Tuning a nanobody against a DUF5666 domain-containing protein

The target is a DUF5666 domain-containing protein from Verrucomicrobiota, and the sequence used may be just one domain of it. Its binding site combines strands and loops, with nonpolar side chains lying close to acidic ones. The binder is a nanobody, numbered sequentially along its chain. All structures and binding effects described here are computed, not measured, and may be mistaken.

Target sequence: MNLIYGEIVEVEVEDGMRFGNVTVSGAMKKVSLDLVQDVKKGDKVLLCDGVAIAKSNDSQITNFGNHVLGDSR

Starting nanobody: EVQLVESGGGLVQPGGSLRLSCAASGRTDGTFFKGWYRQAPGKGRELVAGIVPEGGMTGYADSVKGRFTISRDNAKNTLYLQMNSLRPEDTAVYYCAFAIRRYEGGRLRPFPYWGQGTLVTVSS

Folding the sequences together gives this model.
Amino acid sequence: MNLIYGEIVEVEVEDGMRFGNVTVSGAMKKVSLDLVQDVKKGDKVLLCDGVAIAKSNDSQITNFGNHVLGDSR
Amino acid sequence: EVQLVESGGGLVQPGGSLRLSCAASGRTDGTFFKGWYRQAPGKGRELVAGIVPEGGMTGYADSVKGRFTISRDNAKNTLYLQMNSLRPEDTAVYYCAFAIRRYEGGRLRPFPYWGQGTLVTVSS
Repeated sequence: MNLIYGEIVEVEVEDGMRFGNVTVSGAMKKVSLDLVQDVKKGDKVLLCDGVAIAKSNDSQITNFGNHVLGDSR
Repeated sequence: EVQLVESGGGLVQPGGSLRLSCAASGRTDGTFFKGWYRQAPGKGRELVAGIVPEGGMTGYADSVKGRFTISRDNAKNTLYLQMNSLRPEDTAVYYCAFAIRRYEGGRLRPFPYWGQGTLVTVSS
């Protein structure tokens, strides 16, 4: 499972839940937006397994490792 | 029902340390993301640190990298945030969040679960 960035193309509401249509390397994916606030078309989001976990504008999240690494920078 | 309870917040001087805990109870099978978020007065909520349970990958906001460490104790179903070298700009309410897949309406869907928050104040 990879953490990847995608760009919001469209925000939809389905059954009262917020979803984004997101482009990742030219492919469209539907992802949950429940963990992020105030996203809109053009925003970049960090994705984990179909869920946006951060907005690029709110914080810069650096490389996830396979272990708890405090010094890799 | 899933409940997340944060603890460990308080008042601390700049340069100090705190350890936050997030005790989870209820059915947490299916959790695929755990994170600490914070919300400072007048600002939006931001991801501070995250861990992916499968494989144990971790990630940090640039503003806390090298100072904060996320960890977990699976036996206690508890998520931790060790915060060192605290600065006044770290002042915020800190929330833990689990993303869990559950069946709802015949579909397997991701749901967020949030704690109630614990206040961290860094002030001289």

In the starting model, the binder's CDR1 residues Phe32 and Phe33 rest on target Cys48, while CDR2 reaches target Met1, Phe64 and Gly65. CDR3 meets target Met17, Asp34, Leu35, Asp49 and Val51, and the framework adds packing and hydrogen bonds. Each mutant is made from the best design so far, initially this one, and every change is to the binder.

The first mutant, p.Met57Lys in CDR2, is predicted to bind about as well as the starting design. Methionine lies against target Phe64 and Gly65, whereas lysine only grazes target Gly65 and Val68. The lost packing apparently matters little, and the change is not kept.

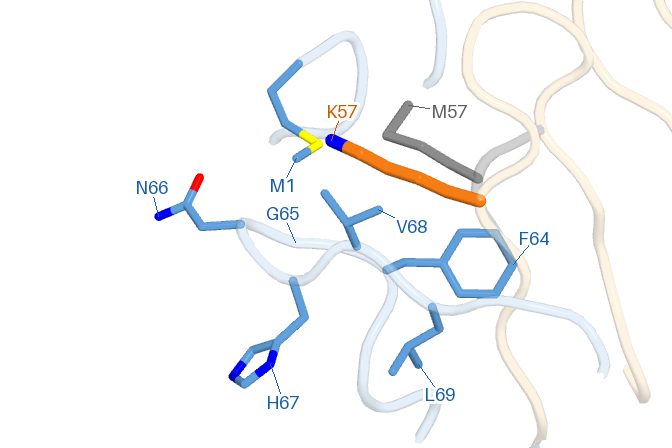
The p.Met57Lys change near target Phe64, Gly65 and Val68, with the old side chain gray, the new one orange and target residues blue. Throughout, dashed lines are the polar contacts of just the one model drawn; the text follows the consensus of the predictions, so the two can differ.

The combination of p.Gly55Ser, p.Arg107Met and p.Pro110Thr roughly matches the best design so far in predicted binding. Binder positions 55 in CDR2 and 107 in CDR3 have no stable target contact before or after. Thr110, also in CDR3, sits on target Val51 as proline does. With essentially the same contacts, the starting design stays.

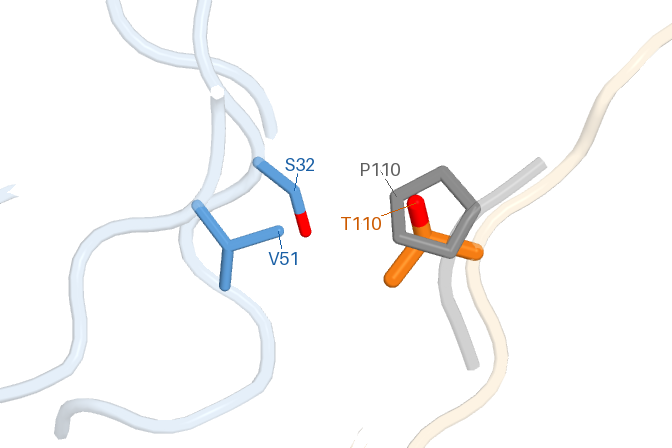
The p.Pro110Thr change beside target Ser32 and Val51.

With p.Arg101His in CDR3, predicted affinity is maintained. Histidine still leans on target Asp49 but gives up arginine's salt bridge to it, while binder Glu54 picks up target Met1. The charge pair seems dispensable here, or its loss is offset. Arginine is retained.

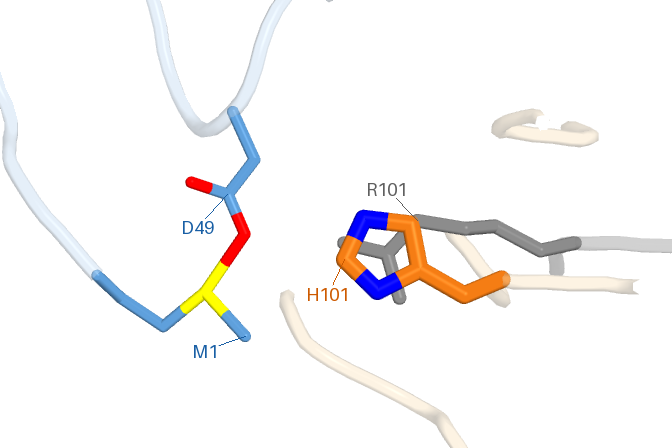
The p.Arg101His change with target Met1 and Asp49.

Together, p.Phe32Val and p.Gly50Glu diminish predicted affinity. Originally, binder Phe32 covers target Cys48, Asp49 and Val51, and binder Gly50 in CDR2 just brushes target Phe64. The mutant cannot be placed reliably, so its contacts are unknown. Valine may cover too little, or glutamate may crowd a tight space with a charge. Both are discarded.

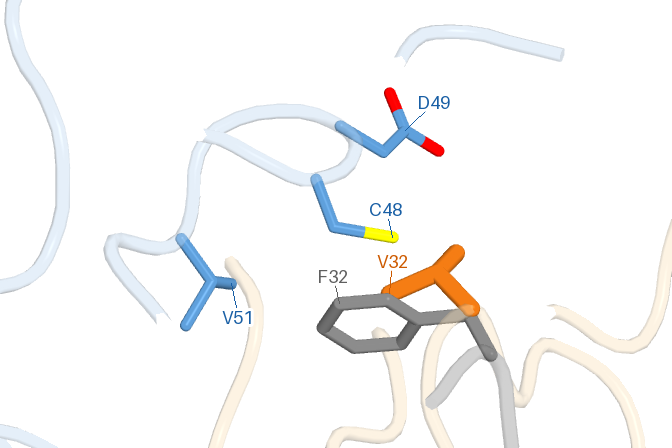
The p.Phe32Val change by target Cys48, Asp49 and Val51.

The mutant with p.Val52Phe and p.Met57His, both in CDR2, is expected to bind about the same as the best design so far. Valine reaches only target Met1, while phenylalanine also spreads over target Leu3, Cys48, Ile53 and Phe64. His57 loses methionine's packing and skims target Met1 and Ser72. The added nonpolar contact brings no net gain, and neither change is kept.

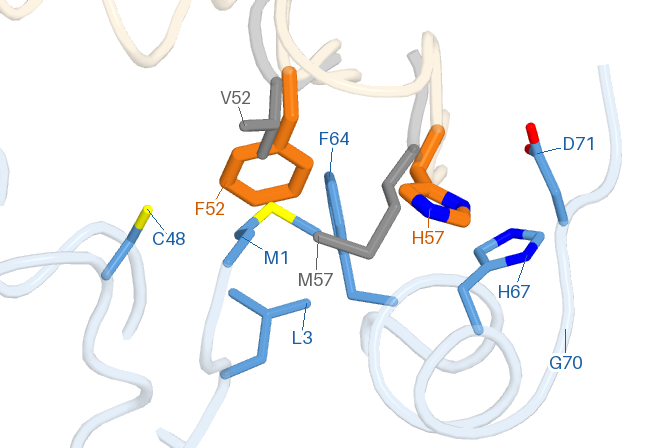
The p.Val52Phe and p.Met57His changes among target Met1, Leu3, Cys48 and Phe64.

The pair p.Val52Met and p.Pro110Tyr outperforms the best design so far in the prediction. Met52 trades target Met1 for Leu3 and Cys48, nonpolar partners suited to its flexible side chain. Where proline meets only target Val51, Tyr110 lies across target Asp49, Gly50 and Val51 and hydrogen-bonds to Asp49. Binder Asp62 loses its packing on target Gln60. Either change could account for the gain, and both are carried forward.

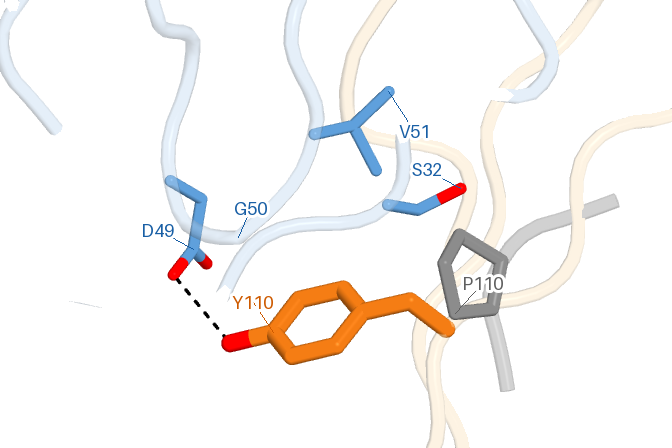
The p.Pro110Tyr change against target Asp49, Gly50 and Val51.

Following p.Tyr110Asn and p.Pro112Tyr in CDR3, predicted affinity decreases. Asn110 loses the hydrogen bond and broad packing of tyrosine, scarcely reaching target Val51. Tyr112 keeps proline's contacts with target Asp34 and Leu35, adds Val51 and hydrogen-bonds to target Ser32, while binder Arg101 bonds to the backbone of target Asp49. These additions probably fail to make up for the lost ring at 110, and the mutant is dropped.

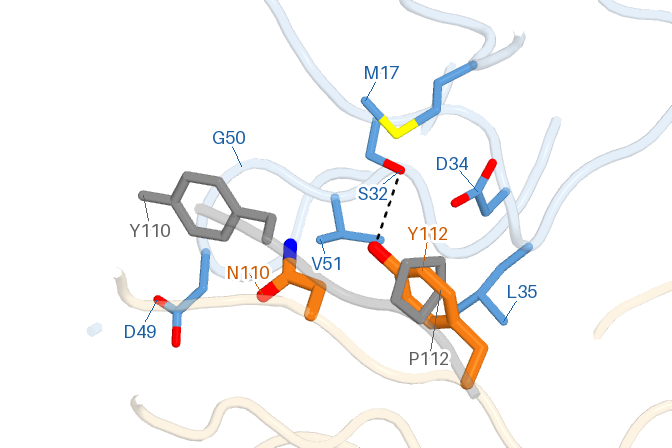
The p.Tyr110Asn and p.Pro112Tyr changes near target Ser32, Asp34, Leu35, Asp49 and Val51.

The changes p.Phe32Ile and p.Met57Ala leave predicted affinity about where it was. Ile32 holds target Cys48 and Asp49 but releases Val51, which binder Ala99 now touches. Ala57 gives up target Gly65 and only brushes Phe64. Binder Met52 and Asp62 gain target Phe64 and Gln60, respectively. Neighbors may be compensating for the smaller side chains, and the best design so far stands.

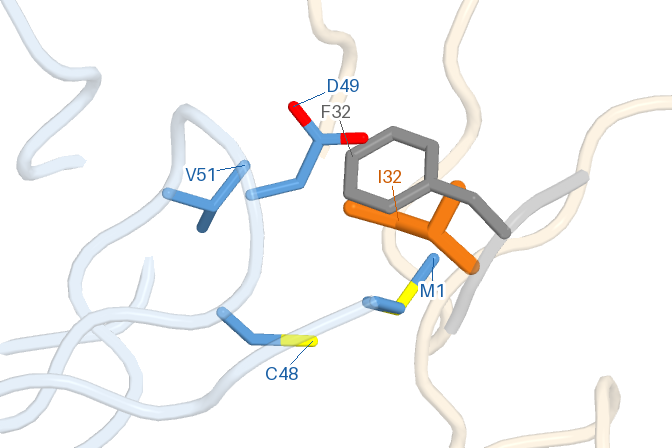
The p.Phe32Ile change beside target Cys48, Asp49 and Val51.

The mutant with p.Phe32Leu and p.Pro112Met is modelled to bind much like the best design so far. Leu32 stays on target Cys48 and exchanges Asp49 and Val51 for Met1. Met112 adds target Val51 to proline's partners, Asp34 and Leu35. Binder position 32 evidently need not be aromatic, but neither change is adopted.

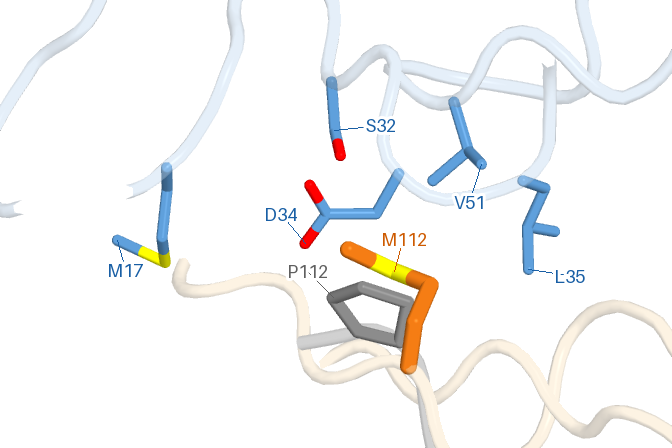
The p.Pro112Met change near target Asp34, Leu35 and Val51.

Combining p.Met52Ile with p.Tyr110Ile underperforms the best design so far in predicted binding. Ile52 preserves the contacts with target Leu3 and Cys48 and adds Met1. Ile110 touches only target Gly50, losing Val51 and both the packing and the hydrogen bond at Asp49. That loss is the likelier cause, although it is not isolated. Met52 and Tyr110 stay in the binder.

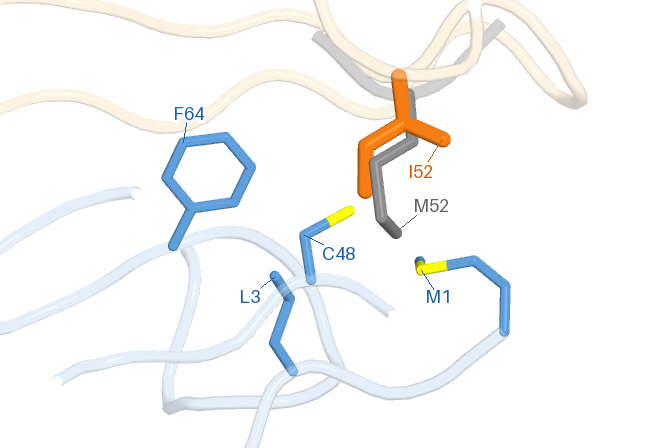
The p.Met52Ile change among target Met1, Leu3, Cys48 and Phe64.

With p.Phe32Ile, p.Gly59Ala and p.Arg101Lys, predicted affinity increases. Ile32 again keeps target Cys48 and Asp49, leaving Val51 to binder Ala99. Lys101 preserves the salt bridge to target Asp49 and also nestles against that residue. In CDR2, Ala59 grazes target Leu3 where glycine grazes Phe64, and Met57 gains target Asn2. Since isoleucine brought no gain alongside p.Met57Ala, the other changes may matter more, but none is tested alone. All three are carried forward.

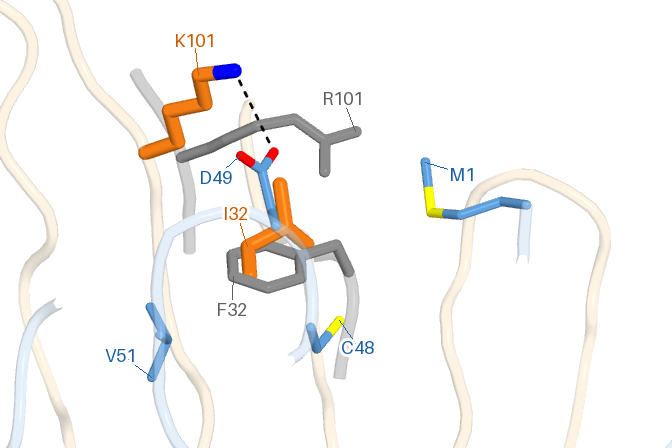
The p.Phe32Ile and p.Arg101Lys changes near target Cys48, Asp49 and Val51.

The single change p.Pro53Val in CDR2 improves predicted affinity. Neither proline nor valine makes a lasting contact with the target. Elsewhere, binder Asp62 gains a backbone-to-backbone hydrogen bond with target Asn63, and binder Met52 leaves target Met1 and Leu3. The contacts offer no clear explanation, though removing proline's backbone constraint may let the loop settle differently. This becomes the best design so far.

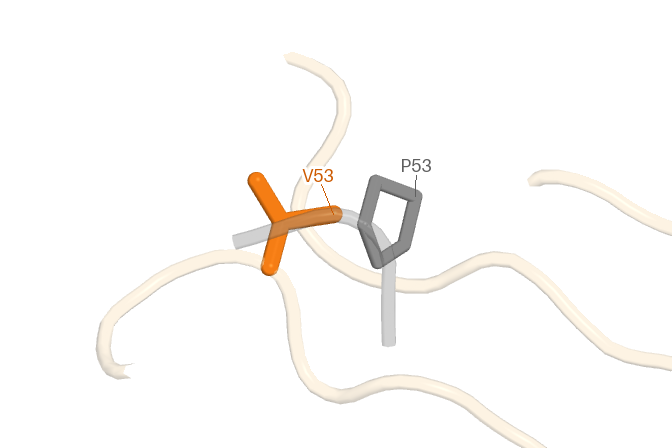
The p.Pro53Val change, with no target residue near enough to be drawn.

The mutant with p.Phe33Trp and p.Tyr110Ala is predicted to bind far more weakly than the best design so far. Trp33 retains target Cys48 and Ile53 but swaps Leu35 for Leu3. Tyr110, which by now hydrogen-bonds to both target Asp49 and the Gly50 backbone, becomes a stub that hardly reaches target Ser32 and Val51. The binder shifts, and its Leu47 leaves target Ile53 and Phe64. Added bulk at 33 and lost contact at 110 could both contribute, and neither change is kept.

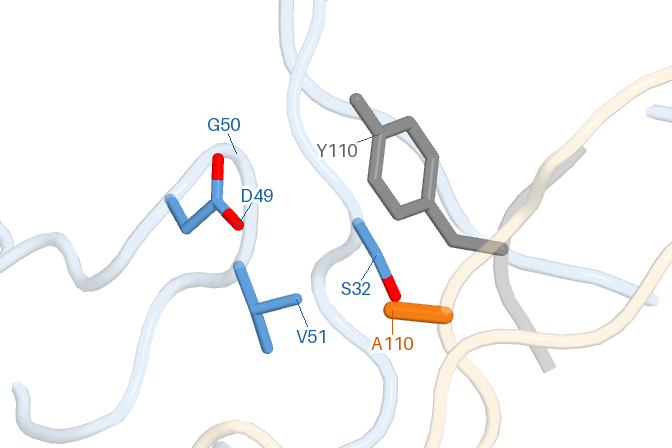
The p.Tyr110Ala change by target Ser32, Asp49, Gly50 and Val51.

The pair p.Ile32Phe and p.Tyr110Leu falls far below the best design so far in predicted binding. No reliable arrangement emerges to compare with Ile32 on target Cys48 or Tyr110 across target Asp49, Gly50 and Val51. Phe32 is accommodated in earlier designs, so suspicion falls on leucine, whose side chain cannot make tyrosine's hydrogen bonds. The mutant is set aside.

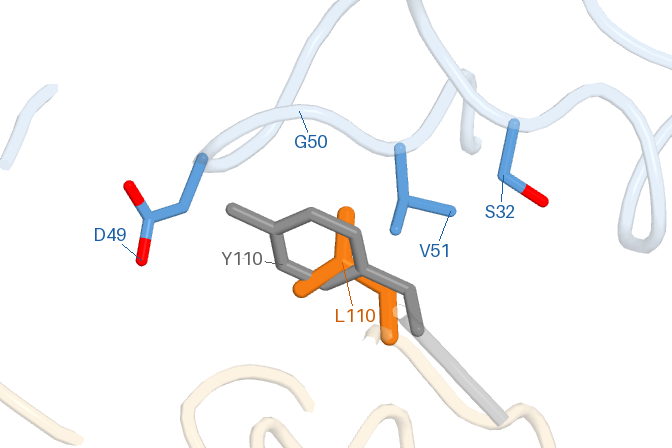
The p.Tyr110Leu change near target Ser32, Asp49, Gly50 and Val51.

Following p.Tyr110His alone, predicted affinity decreases. Histidine still covers target Gly50 and Val51, but loses contact with Asp49 and the hydrogen bond to the Gly50 backbone. The framework contacts also rearrange, with binder Tyr60 losing its backbone bond to target Gly65. This change isolates position 110 and suggests that a shorter ring cannot replace tyrosine's reach and hydroxyl group. Tyrosine stays.

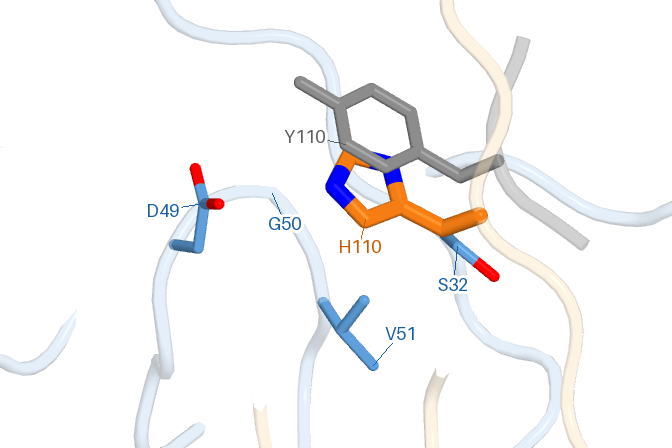
The p.Tyr110His change beside target Asp49, Gly50 and Val51.

The CDR3 changes p.Ala99Ile and p.Arg109Phe greatly diminish predicted affinity. Ile99 adds target Leu35 to alanine's contact with Val51, while Phe109 loses arginine's faint touch on target Met17. The binder shifts, separating its Phe33, Arg45 and Leu47 from target Leu35, Gln37 and Ile53, respectively. Isoleucine may act as a wedge where alanine fits, though an effect of Phe109 cannot be excluded. Both are discarded.

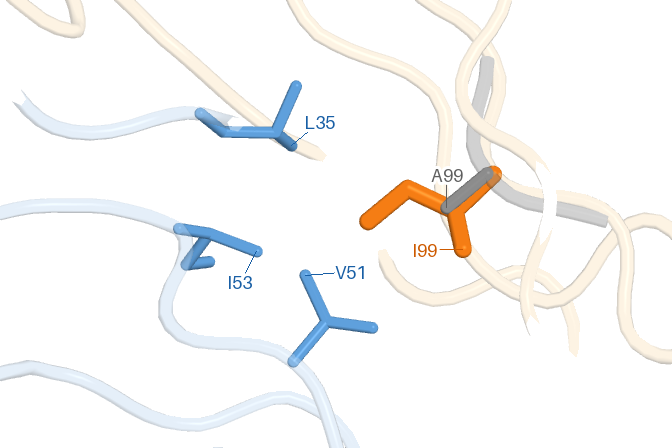
The p.Ala99Ile change near target Leu35, Val51 and Ile53, with the old binder superimposed on the new pose.

The best design overall carries p.Phe32Ile, p.Val52Met, p.Pro53Val, p.Gly59Ala, p.Arg101Lys and p.Pro110Tyr. It is predicted to bind far better than the starting nanobody, with a confidently modelled interface.

Final nanobody: EVQLVESGGGLVQPGGSLRLSCAASGRTDGTIFKGWYRQAPGKGRELVAGIMVEGGMTAYADSVKGRFTISRDNAKNTLYLQMNSLRPEDTAVYYCAFAIKRYEGGRLRYFPYWGQGTLVTVSS

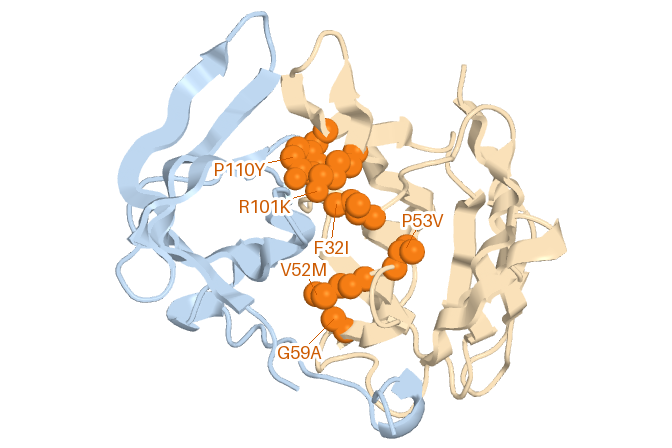
The whole final complex, with the target pale blue, the binder pale orange and side chains that differ from the start as orange spheres.

Against this target, the predictions most clearly favor tyrosine at binder position 110, covering target Asp49, Gly50 and Val51 and hydrogen-bonding to Asp49 and the Gly50 backbone. Lys101 supplies a salt bridge to the same aspartate, although histidine is tolerated there in an earlier design. Around target Cys48, they favor nonpolar side chains at binder positions 32, 33 and 52, here isoleucine, phenylalanine and methionine. Valine is preferred to proline at binder position 53, despite making no stable contact, while position 57 is permissive.

The framework completes the modelled interface. Binder Tyr37, Arg45, Tyr60 and Asp62 hydrogen-bond to target Ile53, Gln37, Gly65 and Asn63, respectively, and binder Leu47 and Trp114 supply nonpolar packing. Above all, the predictions argue against replacing Tyr110 with a shorter or purely aliphatic side chain. They also advise caution with added bulk at binder positions 33 and 99, glutamate at 50, valine at 32 and phenylalanine at 109, though each of these appears only alongside another change.